An aspartate set in a largely hydrophobic strand marked the binding site on the target, a flavoprotein domain-containing protein from Lactobacillaceae. The binder was a nanobody of 125 residues, numbered here sequentially along the chain. All structures and outcomes were model predictions, and none was tested experimentally.

Target sequence: MKRILLAGAMDATSQTFVRQLSENNQLQLTVYTPSAVTLPQTVTALTEETLDEGGLTAAMMDQDIVVALIPTIKLANTVTTLITAAQATGTSQVIVSRTDDIVELPGQIRDARRRLMTAHLNFDLVDGLAGVSTLLAVNPAPTAVFDPETSFPIEQMMS

Starting nanobody: DVQLVESGGGSVQAGGSLRLSCAASGKTSSIRAMGWFRQAPGKEREGVAAGHRSFDVTYYADSVKGRFTVSLDNAENTVYLQMNSLKPEDTALYYCAAQKLFESGALSPELYDYWGQGTQVTVSS

Computed backbone of the complex, before any changes:
């Protein structure tokens, strides 16, 4: 059972994404959002009029993966808040998803990258829900464990 | 910091196979993704294949899909590139590379922070 927090403003598209994701019974979903949402009862919805660092930190407790939905205009500052919250909670994996395709704010993107790279945490920076879906939709593949034309890892040889 | 050491390059006839390896050492816990790039004489460096360390996600250039397979061994901090059905146009210096921050565009060389010295692959017709 993988515990996933989705944090940020939610629209019809992101709610549809959460509904589709909730069909996987191996996932336990929590949503932390200022938006009014209609989601299945299997999804825990934490709705706050405003999202702040304290509320985010509380929502991130005991989550395996955090998905943050961030518009580009708020990217650098929200990433700073995420880093602080991830450090406080020991969150193992954070996916930062830009919710728009705005390219006219290079300072936001550049500053966010710099902050994420210097935090030394397990962060990924992706575009849209497609980027999130790509990372979450696959299980870890076995490392190239069996190739009849190459050497095998020791544990597979068992001899 | 992180050091990357490639091995497995060499010469092979068209249609042959080679397996490249790249071992990472140093502060390897800072690596989110590893990949392979190549540069032929007179051409720009191009992305070949990449994999994420935590999620089961791989990326391939269109020119190598179905022929090349990237895989990661996190216990050994090693990335592999299995190259099958090799063509003369695959001839290049192949570089291992690693990202501190995984980003969309996983085959863009500007997103990679660490680079190996490269290993030569030569495919003769």

The aspartate, target Asp124, initially formed a salt bridge with binder Arg32 (CDR1) and a hydrogen bond with binder His52 (CDR2). The nanobody's CDR3 ran along the same strand, pairing with the backbone of target Leu125. Each mutant was built on and compared with the working design, the best obtained up to that point. All mutations were in the binder.

The first mutant combined Asp56 to Gly, Leu101 to Phe and Ser104 to Gly, and its predicted binding was, in short, far worse. No reliable pose emerged. Leu101, in CDR3, had nestled among target Arg113, Leu116, Met117 and strand residues 123 to 125, where a rigid ring may not fit. The two glycines could also have loosened their loops.

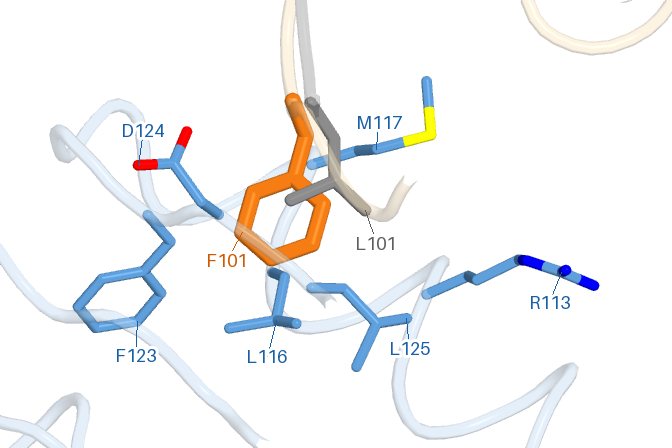
Leu101 to Phe among target Arg113, Leu116, Met117 and Leu125, with the old side chain gray, the new one orange and target residues blue. Only one of the repeated predictions is pictured each time, with dashes for its possible hydrogen bonds; some don't hold up in repeat predictions, and the text doesn't count them.

With Asp56 to Leu, Ser104 to Lys and Leu111 to Gln, predicted binding worsened sharply. The pose shifted. Position 56 left target Asn139 and Pro140, and Gln111 lost a marginal contact with target Arg113. Ser104 had hydrogen-bonded to the target backbone at Leu125 and Asp127, whereas Lys104 only grazed Asp127 despite their opposite charges.

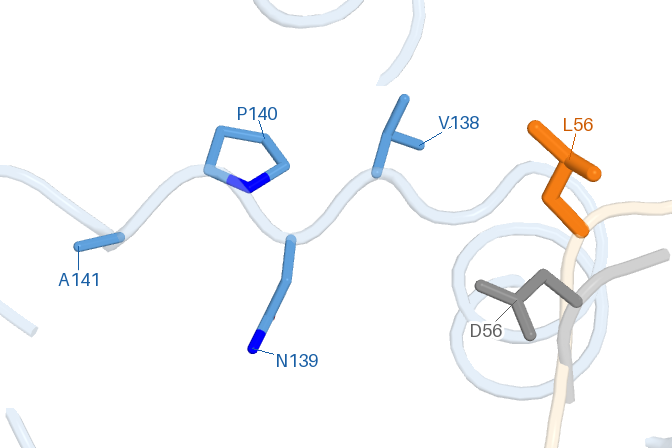
Asp56 to Leu near target Val138, Asn139 and Pro140.

Arg32 to Gln, Phe55 to Trp and Glu103 to Arg together rendered the binder much less potent in the model. It found no dependable placement. The mutations removed the binder's side of both salt bridges, to target Asp124 and Arg113, and put a positive charge where it could repel Arg113. They also enlarged the CDR2 ring that had rested on target Ile65, Gln93, Ile95 and Leu135.

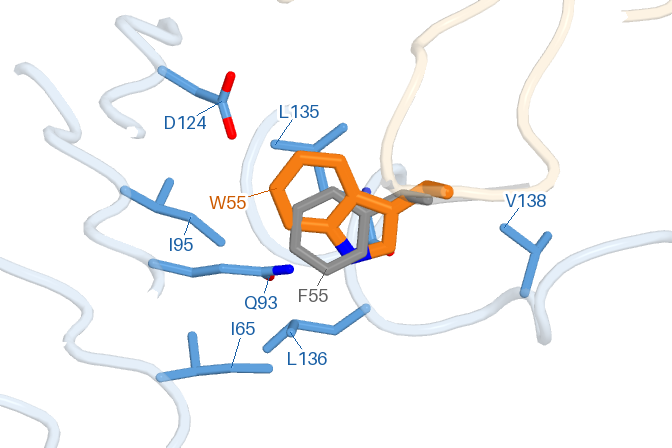
Phe55 to Trp beside target Ile65, Gln93, Ile95 and Leu135.

Val57 to Leu, in CDR2, seemed to hurt predicted binding. Valine had packed against target Thr134 and Leu135, but leucine kept only Thr134. The pose moved, costing the hydrogen bonds from binder Arg32 to target Asn122 and from binder Ser104 to target Leu125. The longer side chain probably fitted poorly against this helix.

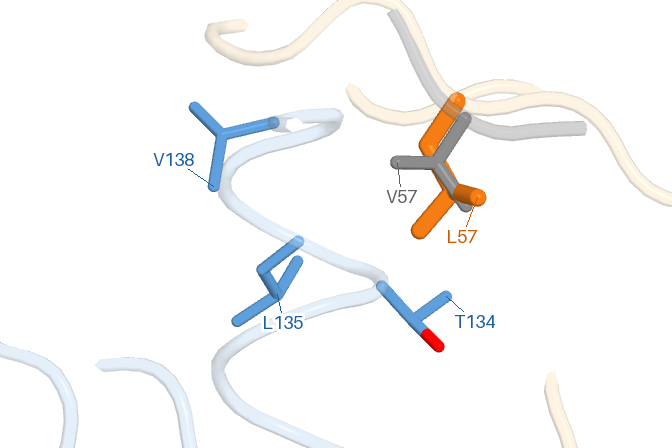
Val57 to Leu beside target Thr134 and Leu135.

The mutant carrying Ser30 to Asn, Ser104 to Glu and Gly105 to Pro was predicted to bind more strongly than the working design, and replaced it. Asn30 gave CDR1 a new hydrogen bond to target His120. Glu104 gave up the backbone bond to target Leu125 but packed on Val126 and still bonded to the backbone of Asp127, despite the nearby like charge. Pro105 made no steady contact, though it may have stiffened CDR3. The individual contributions could not be separated.

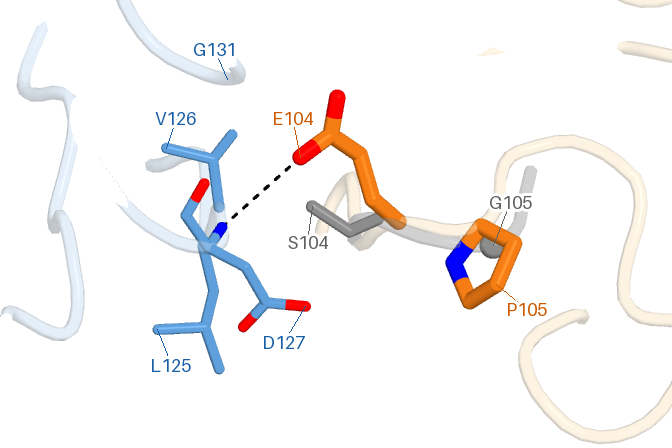
Ser104 to Glu and Gly105 to Pro near target Leu125, Val126 and Asp127.

With Ser54 to Gly, modelled affinity rose above that of the working design, and the mutation was carried forward. Both residues only brushed target Gln93, but binder Arg32 gained a hydrogen bond to it. Removing the side chain may have given Arg32 room or eased the CDR2 turn.

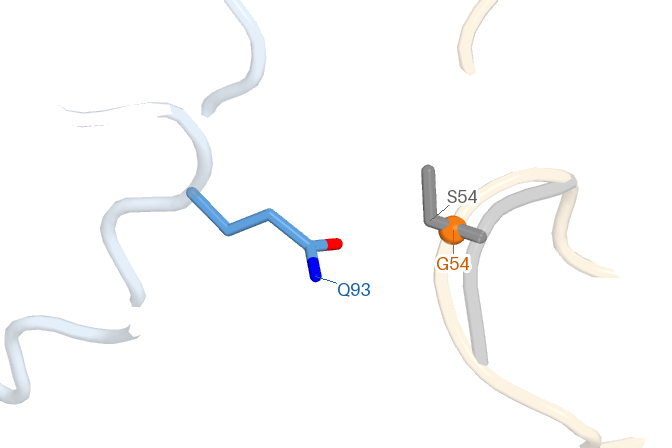
Ser54 to Gly near target Gln93.

For Gln99 to Pro, the prediction came down to much poorer binding. No reliable pose was obtained, yet Gln99 had made no steady target contact, so the contacts offered no explanation. Proline may have altered the base of CDR3 in this sequence context.

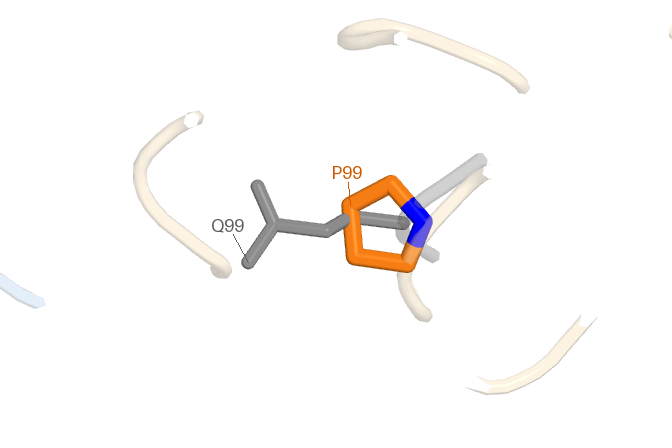
Gln99 to Pro, with no target residue close enough to be drawn.

Computed binding with Phe55 to Leu deteriorated greatly. Leucine still met target Gln93 and Leu135 but no longer reached Ile65 or Ile95. Hydrophobicity alone therefore seemed insufficient, and the patch appeared to need the reach and flat face of the phenyl ring.

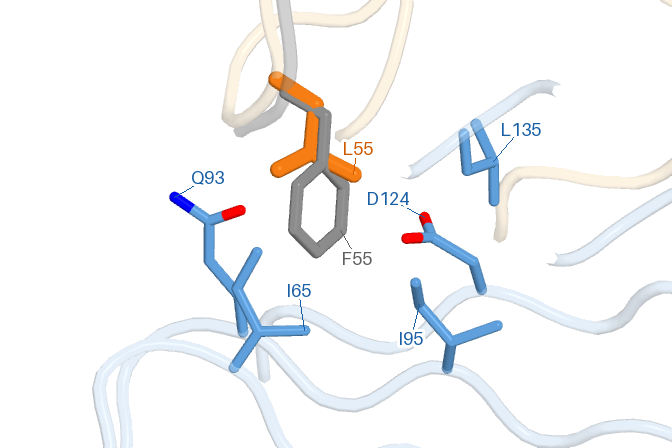
Phe55 to Leu beside target Ile65, Gln93, Ile95 and Leu135.

Phe55 to Met, Phe102 to Val and Glu104 to Phe made the binder far less potent by prediction. The pose became uncertain. Besides the ring at position 55, this mutant lacked Phe102, which had covered target Asp124 and Leu135 while its backbone paired with Leu125. Valine could in principle keep that pairing but would cover less surface.

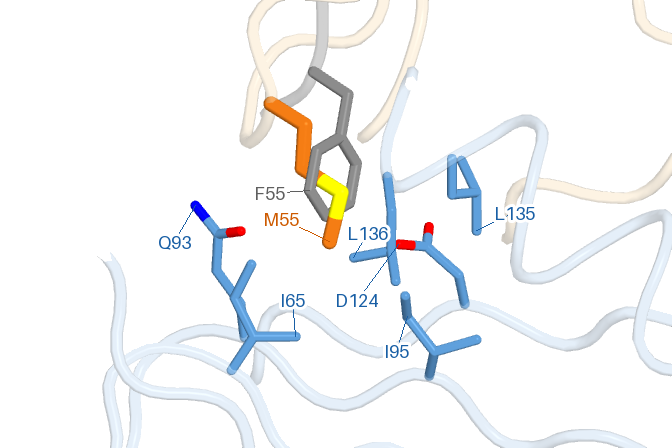
Phe55 to Met beside target Ile65, Ile95 and Leu135.

The combination of Arg32 to Tyr, Lys100 to Pro and Leu101 to Val appeared very damaging to predicted binding. The model could not place this mutant with confidence. Tyrosine could not replace the salt bridge to target Asp124, and valine offered less reach than Leu101. Proline removed the lysine that had lain against target Met117.

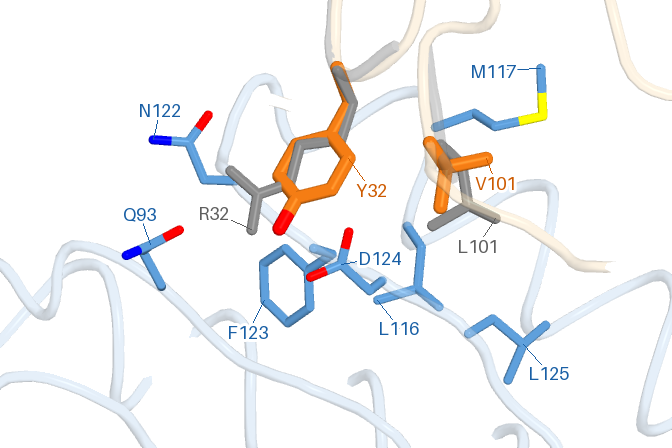
Leu101 to Val and Arg32 to Tyr near target Leu116, Met117, Asn122 and Asp124.

The Arg32 to Glu mutant was expected to bind far more weakly than the working design. It too lacked a credible pose. Arginine had bonded to target Gln93, packed on Asn122 and paired with Asp124, so the reversal probably turned a central attraction into repulsion.

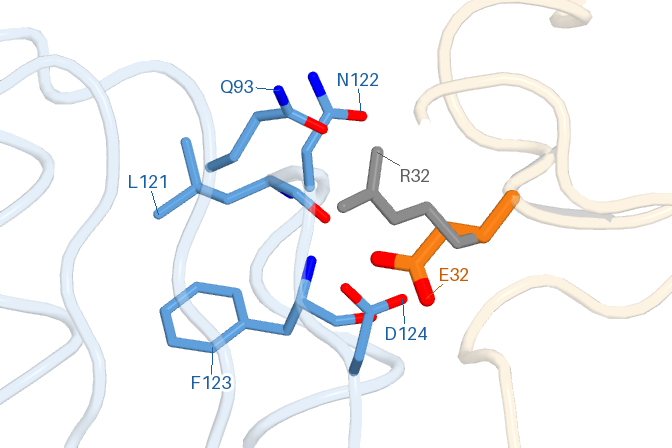
Arg32 to Glu near target Gln93, Asn122 and Asp124.

With Asn30 to Ser, Gly54 to Ala and Glu104 to Asn, predicted affinity sank well below that of the working design. Ser30 lost the hydrogen bond to target His120, and Asn104 only skimmed Val126, where glutamate had packed. Ala54 remained at the fringe of target Gln93. The shorter side chains at positions 30 and 104 may both have fallen short of their partners.

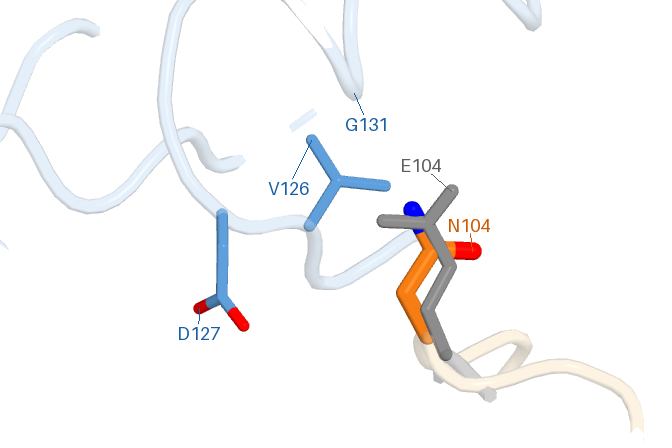
Glu104 to Asn near target Val126, Asp127 and Gly131.

The predicted verdict on Ala33 to Leu, Gln99 to Pro and Asp113 to Gln was, in a word, better. This mutant became the working design. Leu33 and Pro99 made no steady target contact, and Gln113 only grazed target Met117, as the aspartate had. Binder Asn30, however, now packed on target His120 and Leu121 and bonded to Asn122, while binder Leu101 lost Phe123 and Asp124. The gain was probably indirect, through loop positioning. Since Pro99 alone had fared badly, its effect appeared to depend on the accompanying mutations.

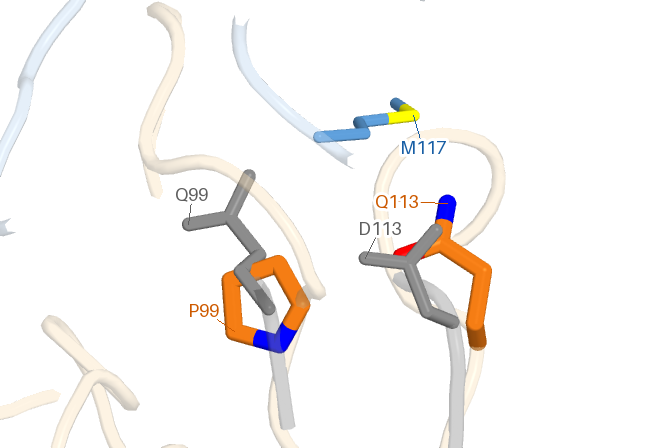
Asp113 to Gln and Gln99 to Pro, shown with target Met117.

With Asn30 to Ser, Gly54 to Leu and Phe55 to Met, modelled binding declined steeply. Ser30 kept only target His120, and Met55 missed Ile95. Leu54 added packing on target Gln93 and Asn122, but binder Arg32 moved its hydrogen bond from Gln93 to Asn122, consistent with crowding by a side chain at position 54.

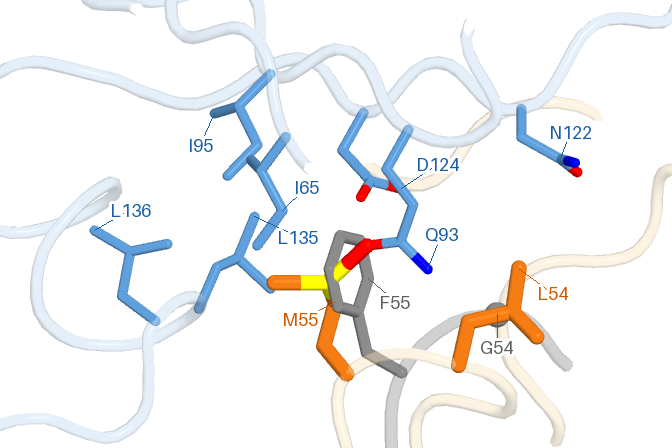
Phe55 to Met and Gly54 to Leu near target Ile65, Gln93, Ile95 and Asn122.

Glu104 to Asp left the binder with much lower predicted potency. Although the charge was conserved, no trustworthy pose remained. The shorter side chain may have lost the packing on target Val126 while holding its carboxylate unfavorably near Asp127.

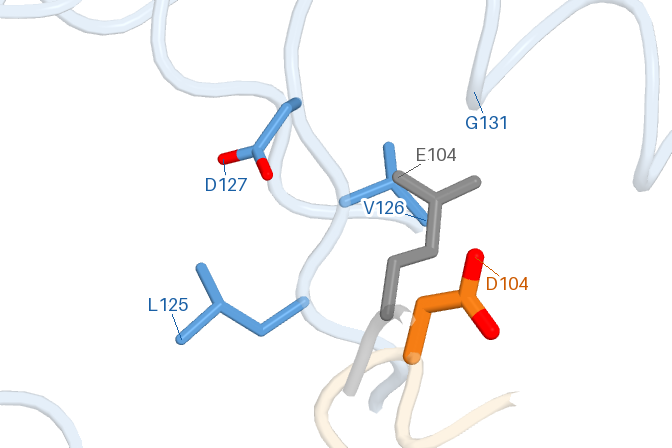
Glu104 to Asp near target Val126 and Asp127.

Phe55 to Leu, Tyr59 to Phe and Phe102 to Glu seemed to harm computed binding severely. The complex was not reliably defined. Leu55 had already been unfavorable alone, and Glu102 put a negative charge where a ring had covered target Asp124, Val126 and Leu135. Tyr59 had made only glancing contact with target Thr134 and Leu135.

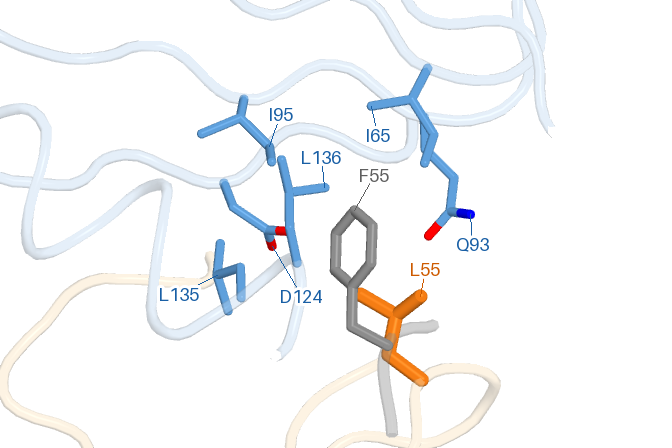
Phe55 to Leu near target Ile65, Ile95 and Leu135.

The mutant with Ser29 to Leu, Arg32 to Gly and Lys100 to Asp bound much more weakly than the working design in the prediction. Gly32 lost the links to target Asp124 and Gln93, and binder Asn30 lost its bond to Asn122. Leu29 made no steady contact, while Asp100 still packed on target Met117. A new contact between binder Phe55 and target Leu136 did not compensate.

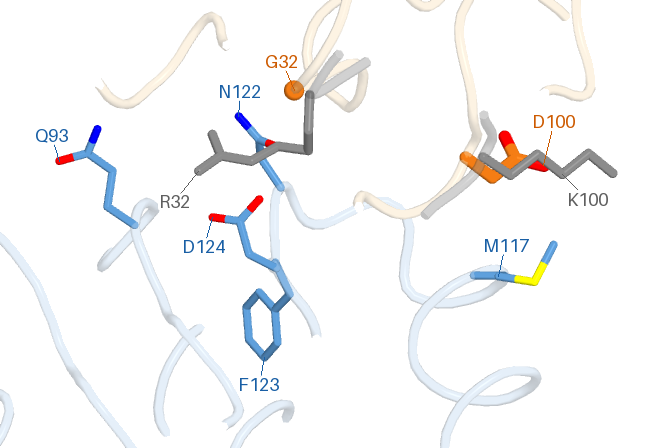
Arg32 to Gly and Lys100 to Asp near target Gln93, Met117, Asn122 and Asp124.

With Asn30 to Gly, Phe55 to Gly and Leu101 to Ile, expected affinity fell far beneath that of the working design. No convincing pose was found. The glycines removed side chains that had engaged the target's His120 loop and its Ile65 and Ile95 patch, so any cost of isoleucine's different branching could not be judged.

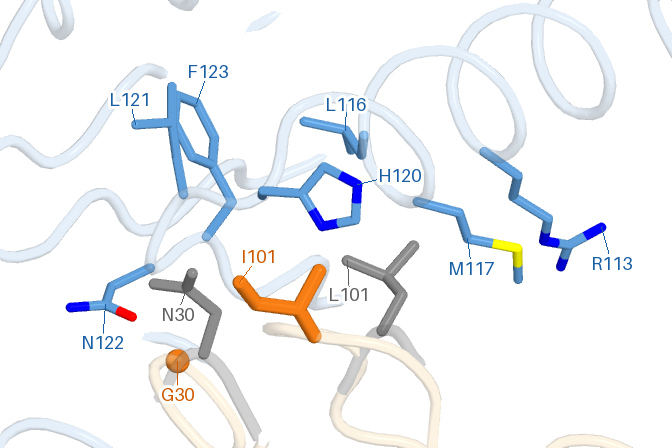
Leu101 to Ile and Asn30 to Gly near target Leu116, Met117, His120 and Asn122.

The best design overall was the one obtained on adding Leu33, Pro99 and Gln113, and it retained Asn30, Gly54, Glu104 and Pro105. Its interface was modelled with confidence, and its predicted binding was far better than that of the starting nanobody.

Final nanobody: DVQLVESGGGSVQAGGSLRLSCAASGKTSNIRLMGWFRQAPGKEREGVAAGHRGFDVTYYADSVKGRFTVSLDNAENTVYLQMNSLKPEDTALYYCAAPKLFEEPALSPELYQYWGQGTQVTVSS

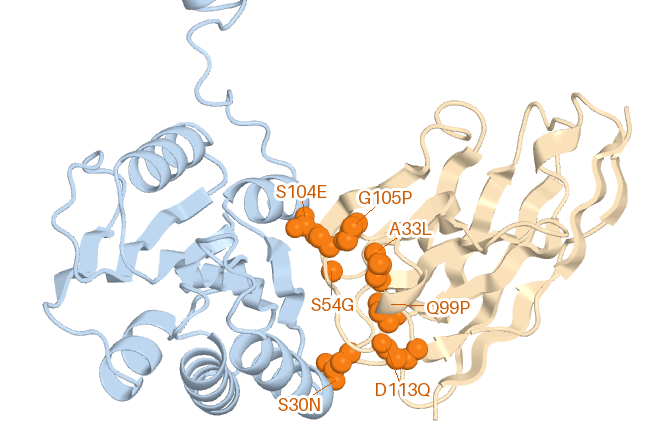
The final complex, with the target pale blue, the binder pale orange and side chains that differ from the start as orange spheres.

The predictions favored a binder that met target Asp124 with Arg32 and His52 and covered the Ile65, Ile95 and Leu135 patch with Phe55. They also favored compact Val57 against the Thr134 helix, glycine at position 54, and a side chain as long as glutamate at position 104 to pack on target Val126. With less direct support, they favored Asn30 at the target's His120 loop, Leu101 against Leu116 and Met117, Phe102 along the strand, and Glu103 opposite Arg113. The clearest changes to avoid were charge reversal at position 32, leucine at position 55 or 57, aspartate at position 104, and Pro99 without its accompanying mutations.